Interviewer: The target is human fast-type myosin-binding protein C: GSSGSSGPVLIVTPLEDQQVFVGDRVEMAVEVSEEGAQVMWMKNGVELTREDSFKARYRFKKDGKRHILIFSDVVQEDRGRYQVITNGGQCEAELIVEEKQ

The starting nanobody, numbered sequentially along its chain, is: QVQLQESGGGLVQAGGSLRLSCAASGSLSSIRVDGWYRQAPGKEREFVATIASSGSTNYADSVKGRFTISRDNAKNTVYLQMNSLKPEDTAVYYCAVFLFDPSGSALLNSYWGQGTQVTVSS

Structure prediction before any mutation:
């Protein structure tokens, strides 16, 4: 079999803006062109990594070509602009978090 | 160690143009994405533009059609040509480099410049 792909990892289905309420479960999902790829997630220009595990309010899920950032119980501090970066592209979306009535 | 240095910022009148440069020094692989971000006073940093290893470009909606990102691989320098500048473009502009592993699928490291001020007056 052939070894590895040499092509860029492209964004096939980009993130979408979401408007949610405090306490909601939120999933932000992207689909990329290559199975097995890893992507970098950023919030407001700051990388979301394992280094933030003490404060981790999110989980990453990878399902084939889909990459999902999950908030079980979103708070106001989770609002912001989220970006996914690959070697072939990027996309971003805004998470707007509102108080419930 | 990789260092990034922005230049070309300054004060310009609305409708004017500036060209920002980002020179990289140190060891860099060719598998990378170069980008520009900006941060206005009291706001979060926001994406402006990226250019991938393939040369593919992406722009924030607010700058599309006015700004152009390019890269000179021989000089290890990335440029942001900013035309038709507006007061709302006033910000500190940061360049960034995202380095990927040989397969191109995982980020190895990211580097950021110190920023250059762009001020657009009416």
């Amino acid at each position: 079999g052939s070894s590895g792909s040499s092509g860029p990892v492209l964004i096939v289905t980009p993130l979408e803006d979401q408007q949610v309420f405090v306490g909601d479960r939120v999933e932000m999902a992207v689909e990329v062109s290559e199975e097995g790829a890893q992507v970098m997630w950023m919030k407001n220009g700051v990388e979301l990594t394992r280094e933030d595990s003490f404060k981790a309010r999110y989980r990453f899920k990878k399902d084939g070509k889909r990459h999902i950032l999950i908030f079980s119980d979103v708070v106001q501090e989770d609002r912001g602009r989220y970006q996914v970066i690959t070697n072939g592209g990027q996309c971003e979306a805004e998470l707007i978090v509102e108080e419930k009535q | 160690q990789v260092q990034l240095q922005e230049s070309g910022g300054g004060l310009v009148q609305a409708g004017g143009s500036l060209r920002l440069s980002c020179a990289a020094s140190g060891s860099l692989s060719s598998i990378r994405v170069d980008g520009w971000y900006r941060q206005a006073p009291g706001k979060e940093r926001e994406f402006v533009a990226t250019i991938a290893s393939s040369g593919s470009t992406n722009y924030a909606d607010s700058v599309k059609g006015r700004f152009t990102i390019s890269r000179d691989n021989a000089k290890n320098t990335v440029y942001l040509q900013m035309n038709s500048l507006k007061p709302e473009d006033t910000a500190v502009y940061y360049c960034a480099v995202f380095l990927f592993d040989p397969s191109g699928s995982a980020l190895l490291n990211s580097y950021w410049g110190q920023g250059t001020q762009v001020t657009v007056s009416s």

All structures and binding outcomes here are computer predictions, not measurements.

The first candidate is S56A, in the binder's CDR2, where the serine only grazes target G88. Is the predicted effect on affinity positive, negative, or null?

Designer: Essentially null. The alanine makes no steady contact, so the hydroxyl probably contributes little. The starting design remains the parent, the best so far and the base for each mutation.

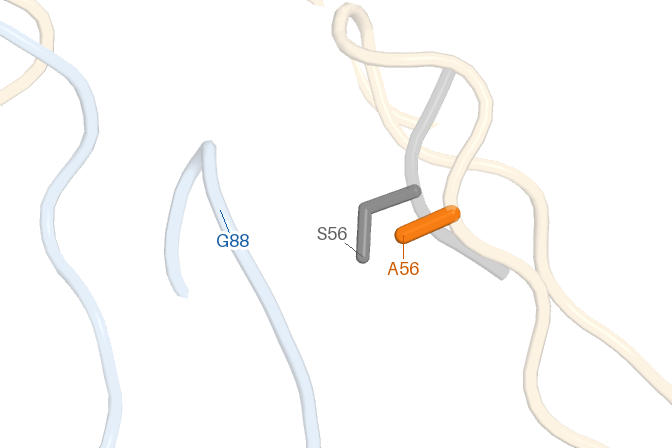
S56A near target G88, with the old side chain gray, the new one orange and target residues blue. The close-ups each come from a single predicted structure, whose polar contacts are dashed; the text counts only contacts that most of the models share.

Interviewer: N109R changes a CDR3 asparagine with no steady target contact. What's the predicted effect on binding?

Designer: Positive. The arginine only brushes target M40, but contacts shift around it. Binder F100 gains target I85 and binder L108 gains target Q38, while binder S105 loses its backbone hydrogen bond with Q38 and binder L107 leaves M40. The benefit may come from the loop resettling. N109R joins the parent.

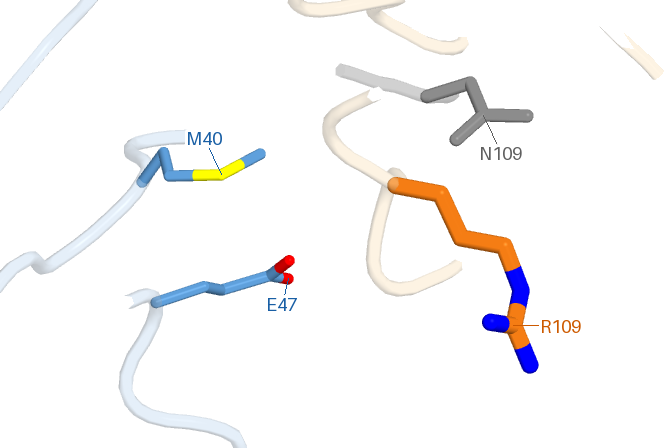
N109R with target M40 and E47.

Interviewer: In CDR2, N58 rests against target Q90. Is N58S predicted to improve complementarity?

Designer: Yes, predicted binding improves. Serine keeps that packing and adds a hydrogen bond to Q90. Its shorter side chain seems to put a hydroxyl at a suitable distance from the glutamine. N58S is carried forward.

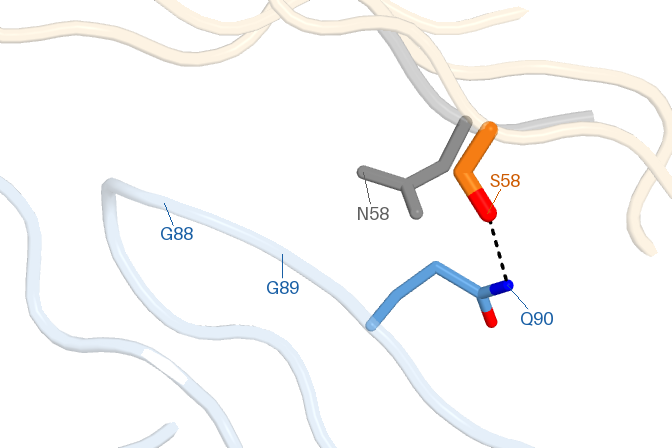
N58S with target G88, G89 and Q90.

Interviewer: Suppose A52L were present, replacing the CDR2 alanine that lies against target G88. Would you expect a poorer binder?

Designer: Yes, a poorer one in the prediction. Leucine still meets only G88, and binder S110 loses its packing on target M40. A glycine offers mostly backbone, with little room perhaps for so long a side chain. Alanine stays.

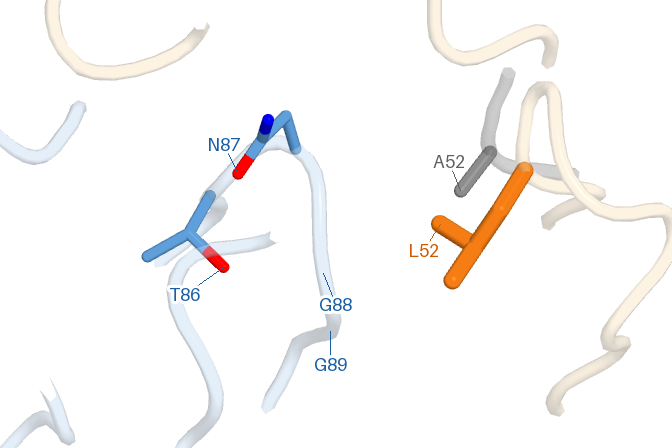
A52L beside target T86 through G89.

Interviewer: CDR3's F100 sits against target T86 and N87. Is the modelled effect of F100Y positive, negative, or null?

Designer: Negative. Tyrosine touches the same residues, but binder S110 loses both its contact with target M40 and its hydrogen bond to target E47. The added hydroxyl finds no partner and may disturb the loop, so the parent keeps phenylalanine.

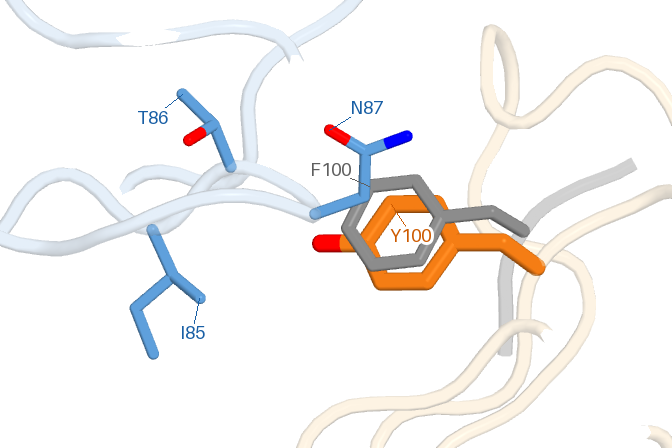
F100Y with target I85, T86 and N87.

Interviewer: In this parent, CDR3's S105 shares a backbone hydrogen bond with target Q38. What's the prediction for S105L?

Designer: Neutral. The bond survives, as it needs no particular side chain. Leucine adds packing on target A37, while binder S110 comes off target M40. With no net gain, it isn't kept.

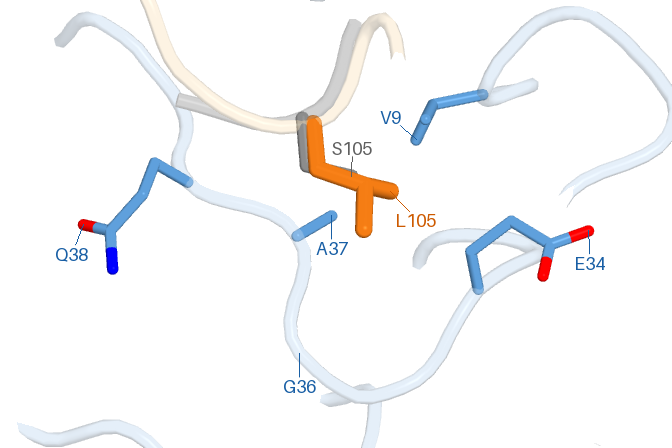
S105L near target G36, A37 and Q38.

Interviewer: F100S removes the binder ring that lies on target T86 and N87. Does that improve the computed fit?

Designer: No, predicted binding is about unchanged. Serine just skims target Q38, and binder S110 loses target M40. However, binder V33 gains target I85, and binder S105 and A106 gain backbone hydrogen bonds to target Q38 and V39, respectively. These may compensate for the ring. The parent stands.

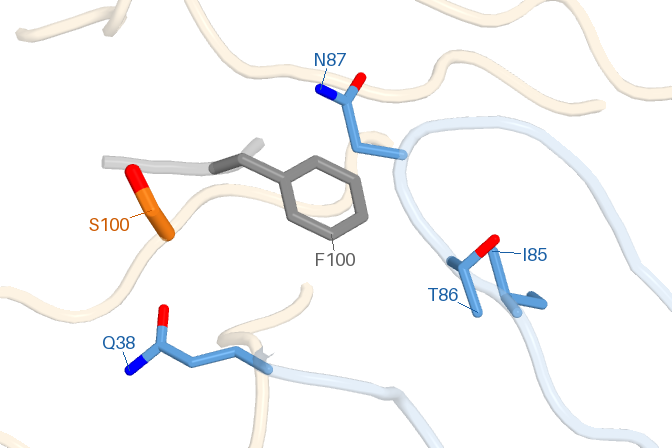
F100S with target Q38, I85, T86 and N87.

Interviewer: Suppose we take S105N, at the CDR3 serine whose backbone bonds to target Q38. Would predicted binding be poorer?

Designer: No, about as good as before. Asparagine makes only glancing contact with target G36, A37 and Q38, without the backbone bond. That bond therefore looks dispensable. Serine is retained.

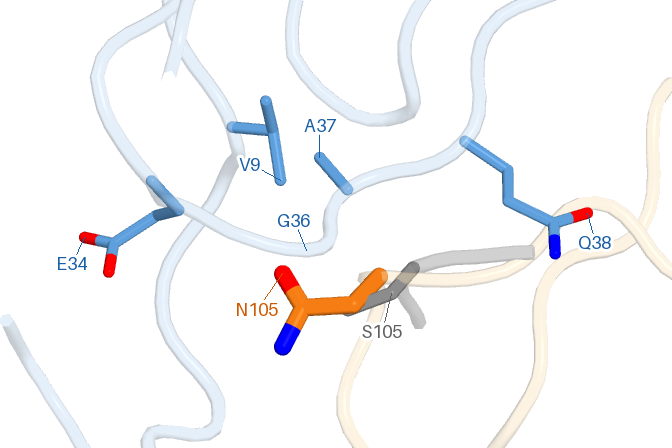
S105N near target G36, A37 and Q38.

Interviewer: L108 in CDR3 has no steady hold on the target in this parent. Is L108P positive, negative, or null for predicted affinity?

Designer: Positive. Proline packs against target Q38, V39 and M40. Its compact ring offers a nonpolar surface and restricts the backbone, which may hold the loop against this stretch. L108P enters the parent, alongside N109R and N58S.

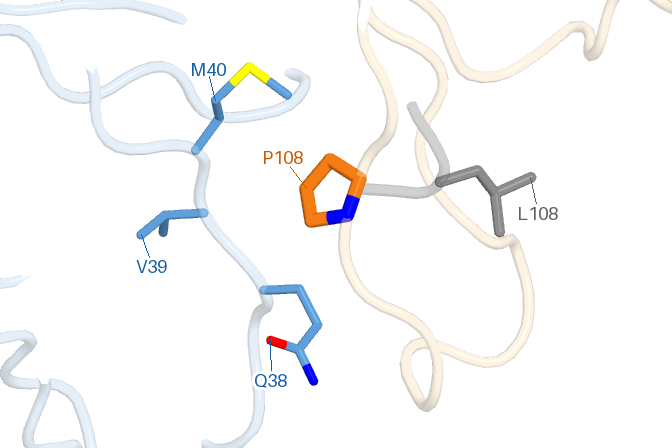
L108P with target Q38, V39 and M40.

Interviewer: CDR3's F98 covers target M40, M42 and I85. How is F98Y expected to affect binding?

Designer: Negatively. Tyrosine covers the same residues, but binder R45 loses its hydrogen bond to the backbone of target G45. Methionine and isoleucine form a greasy patch, where burying an unpaired hydroxyl is probably costly. Phenylalanine stays.

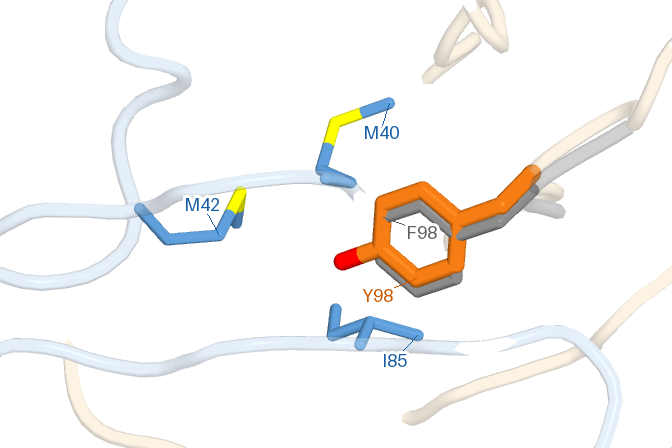
F98Y with target M40, M42 and I85.

Interviewer: Binder F100 now contacts target I85, T86 and N87. Does F100W improve the modelled complementarity?

Designer: No, predicted binding hardly moves. Tryptophan keeps those contacts, packs on target Q38 and hydrogen-bonds to its backbone. Binder S105 also gains a bond to Q38, while binder S110 loses target M40. It isn't adopted. Since serine and tryptophan are both tolerated, size can't explain the setback with tyrosine.

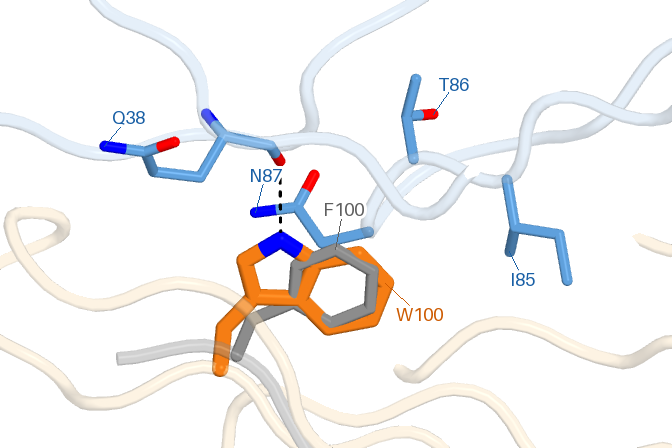
F100W with target Q38, I85, T86 and N87.

Interviewer: Suppose L107P were present, where the CDR3 leucine scarcely reaches target Q38. Would the prediction be a poorer binder?

Designer: No, a comparable one. Proline is just as marginal against Q38, and binder Y37 loses its packing on target Q83. Unlike its neighbour at 108, this proline finds no new surface, which may be why it adds nothing. The parent keeps leucine.

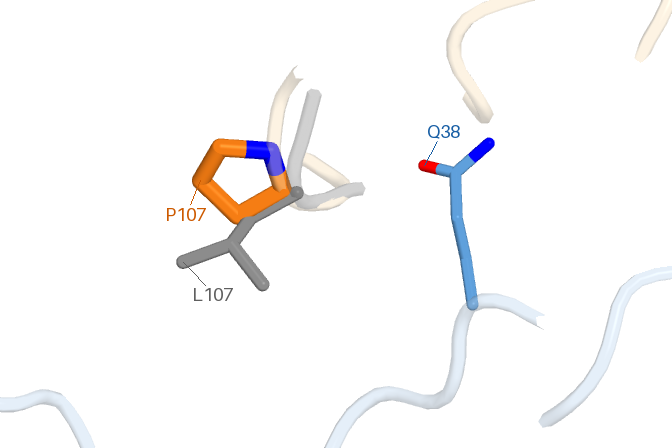
L107P near target Q38.

Interviewer: T50 in CDR2 lightly touches target Q90. Is the computed effect of T50I positive, negative, or null?

Designer: Null, near enough. Isoleucine packs on target G89 and Q90, but a glycine and a polar glutamine probably offer little reward for extra hydrophobic surface. Threonine remains.

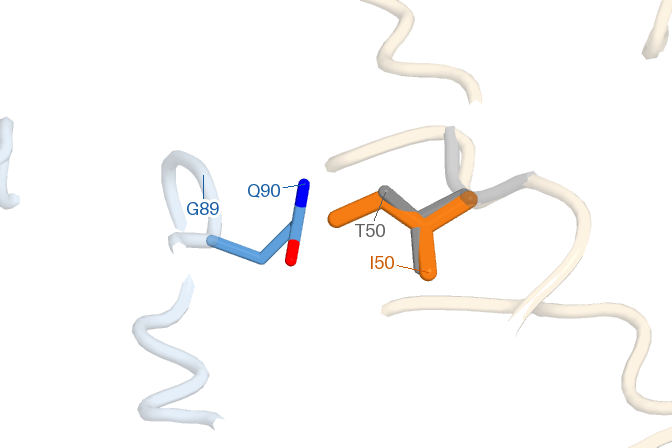
T50I with target G89 and Q90.

Interviewer: S56T alters the CDR2 serine that grazes target G88. What's the predicted effect?

Designer: Neutral. Threonine also only grazes G88, and binder Y37 loses its packing on target Q83. As with alanine, the position seems too peripheral for a small change to matter. The parent is unchanged.

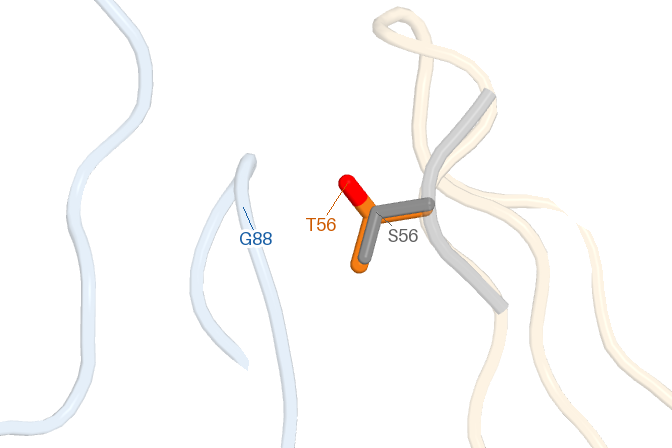
S56T near target G88.

Interviewer: Binder P108 lies along target Q38, V39 and M40. Is P108F expected to improve the fit?

Designer: No, predicted binding worsens. Phenylalanine keeps V39 and M40 but loses Q38. Binder Y37 and S110 also lose their packing on target Q83 and M40, respectively. Proline has now beaten both leucine and phenylalanine, suggesting that its shape or stiffness matters more than hydrophobic bulk. It stays.

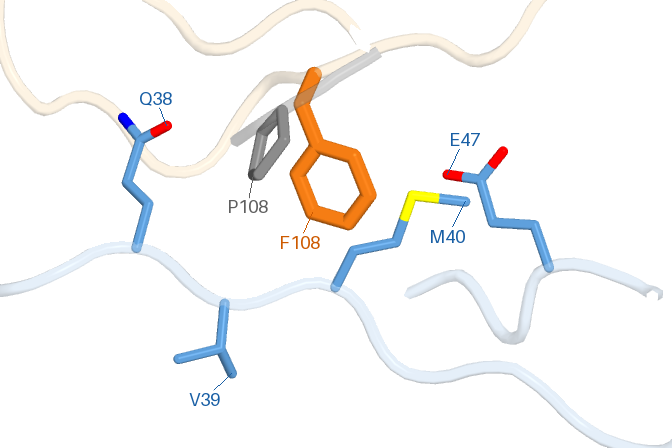
P108F with target Q38, V39, M40 and E47.

Interviewer: CDR3's G104 hydrogen-bonds through its backbone to target Q38. Suppose G104H were present. Would predicted binding suffer?

Designer: No, it's about the same. Histidine preserves the bond and adds packing on target G36 and A37. There appears to be room for a side chain, but little to gain from those small residues. Glycine remains.

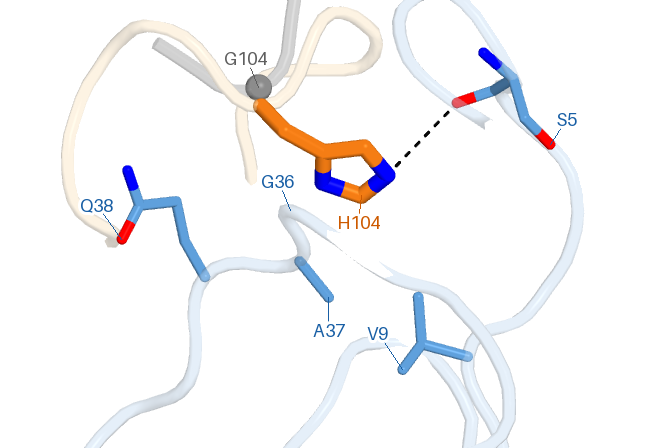
G104H near target G36, A37 and Q38.

Interviewer: Binder S58 both packs against and hydrogen-bonds to target Q90. Is S58Y predicted to be positive, negative, or null?

Designer: Roughly null. Tyrosine trades the Q90 bond for one to the backbone of target G88, and lies across G88, G89 and Q90. Binder S53 gains a backbone bond with target N87, while binder Y37 loses its packing on target Q83 and binder R45 its bond to target G45. The changes seem to cancel, and serine stays.

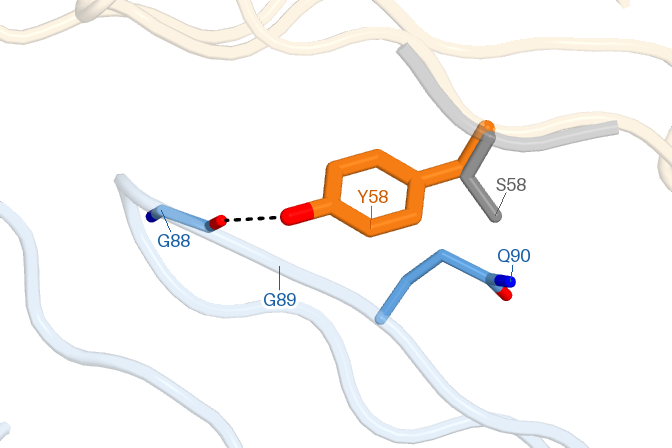
S58Y with target G88, G89 and Q90.

Interviewer: S58R replaces that same CDR2 serine, with its bond to target Q90. What's the predicted effect?

Designer: Negative, and strongly so. Arginine still packs on Q90 but bonds to the backbone of target G88 instead, and binder P108 loses target V39. Tyrosine is also large and makes the same switch, so neither bulk nor the lost bond explains the drop. Positive charge or flexibility might, but the contacts don't settle it. The parent keeps serine.

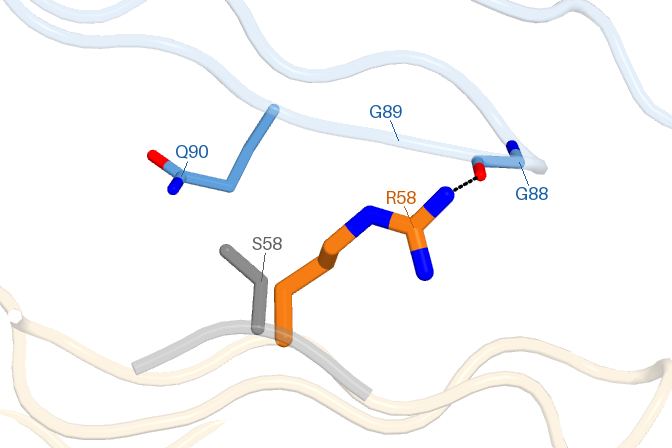
S58R with target G88, G89 and Q90.

Interviewer: A52T changes the CDR2 alanine resting on target G88. Does it improve predicted complementarity?

Designer: No, modelled binding is much the same. Threonine packs on target N87 as well as G88. The site apparently accepts modest growth, though not leucine. Alanine stays.

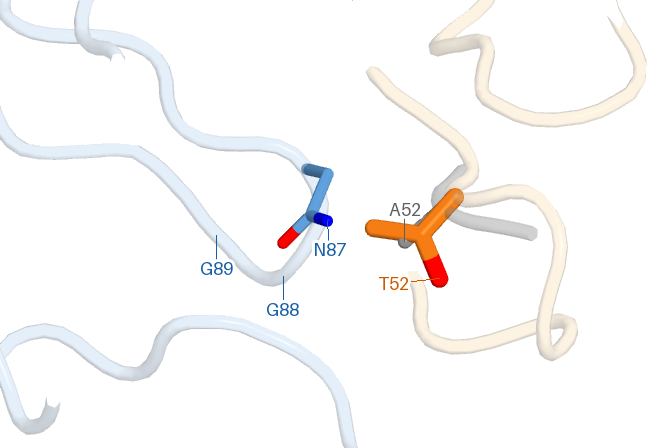
A52T with target N87, G88 and G89.

Interviewer: Which design comes out best overall?

Designer: The one carrying N58S, L108P and N109R. It is predicted to bind far better than the start, and its interface is modelled with confidence. Its sequence is: QVQLQESGGGLVQAGGSLRLSCAASGSLSSIRVDGWYRQAPGKEREFVATIASSGSTSYADSVKGRFTISRDNAKNTVYLQMNSLKPEDTAVYYCAVFLFDPSGSALPRSYWGQGTQVTVSS

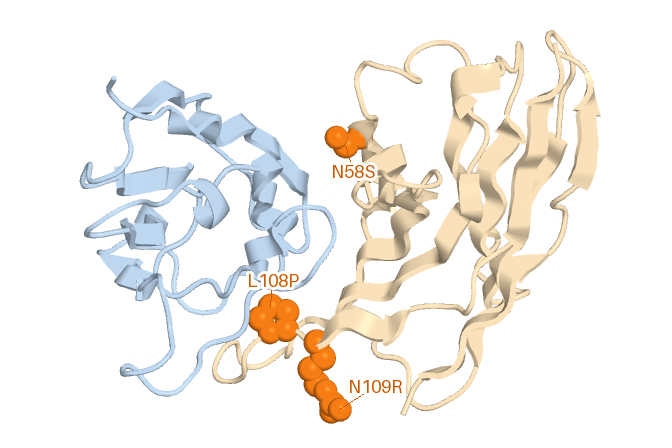
The final complex, with the target pale blue, the binder pale orange and the side chains that differ from the start as orange spheres.

Interviewer: What does this target want from a binder?

Designer: The predictions favor nonpolar cover for target M40, M42 and I85, supplied by binder F98 with help from V33, Y37 and W112. Proline suits binder position 108, against target Q38 through M40. Arginine is preferred over asparagine at 109, probably for an indirect effect on CDR3.

Polar contacts surround that patch. Binder S58 hydrogen-bonds to target Q90, Y37 to target Q83, S110 to target E47, G104 to target Q38, and R45 to the backbone of target G45. Binder F47 lies across target Q83, Q90 and E92. The framework residues are never varied, so their importance is inferred from contacts alone.

Facing target G88, the predictions favor a small residue at binder 52. Serine or tyrosine serves at 58, and phenylalanine, tryptophan or serine at 100. Binder positions 50, 56, 104, 105 and 107 tolerate the substitutions tried, but extra contacts there bring no predicted gain. The changes to avoid in the binder are tyrosine at 98 or 100, leucine at 52, phenylalanine at 108 and, above all, arginine at 58.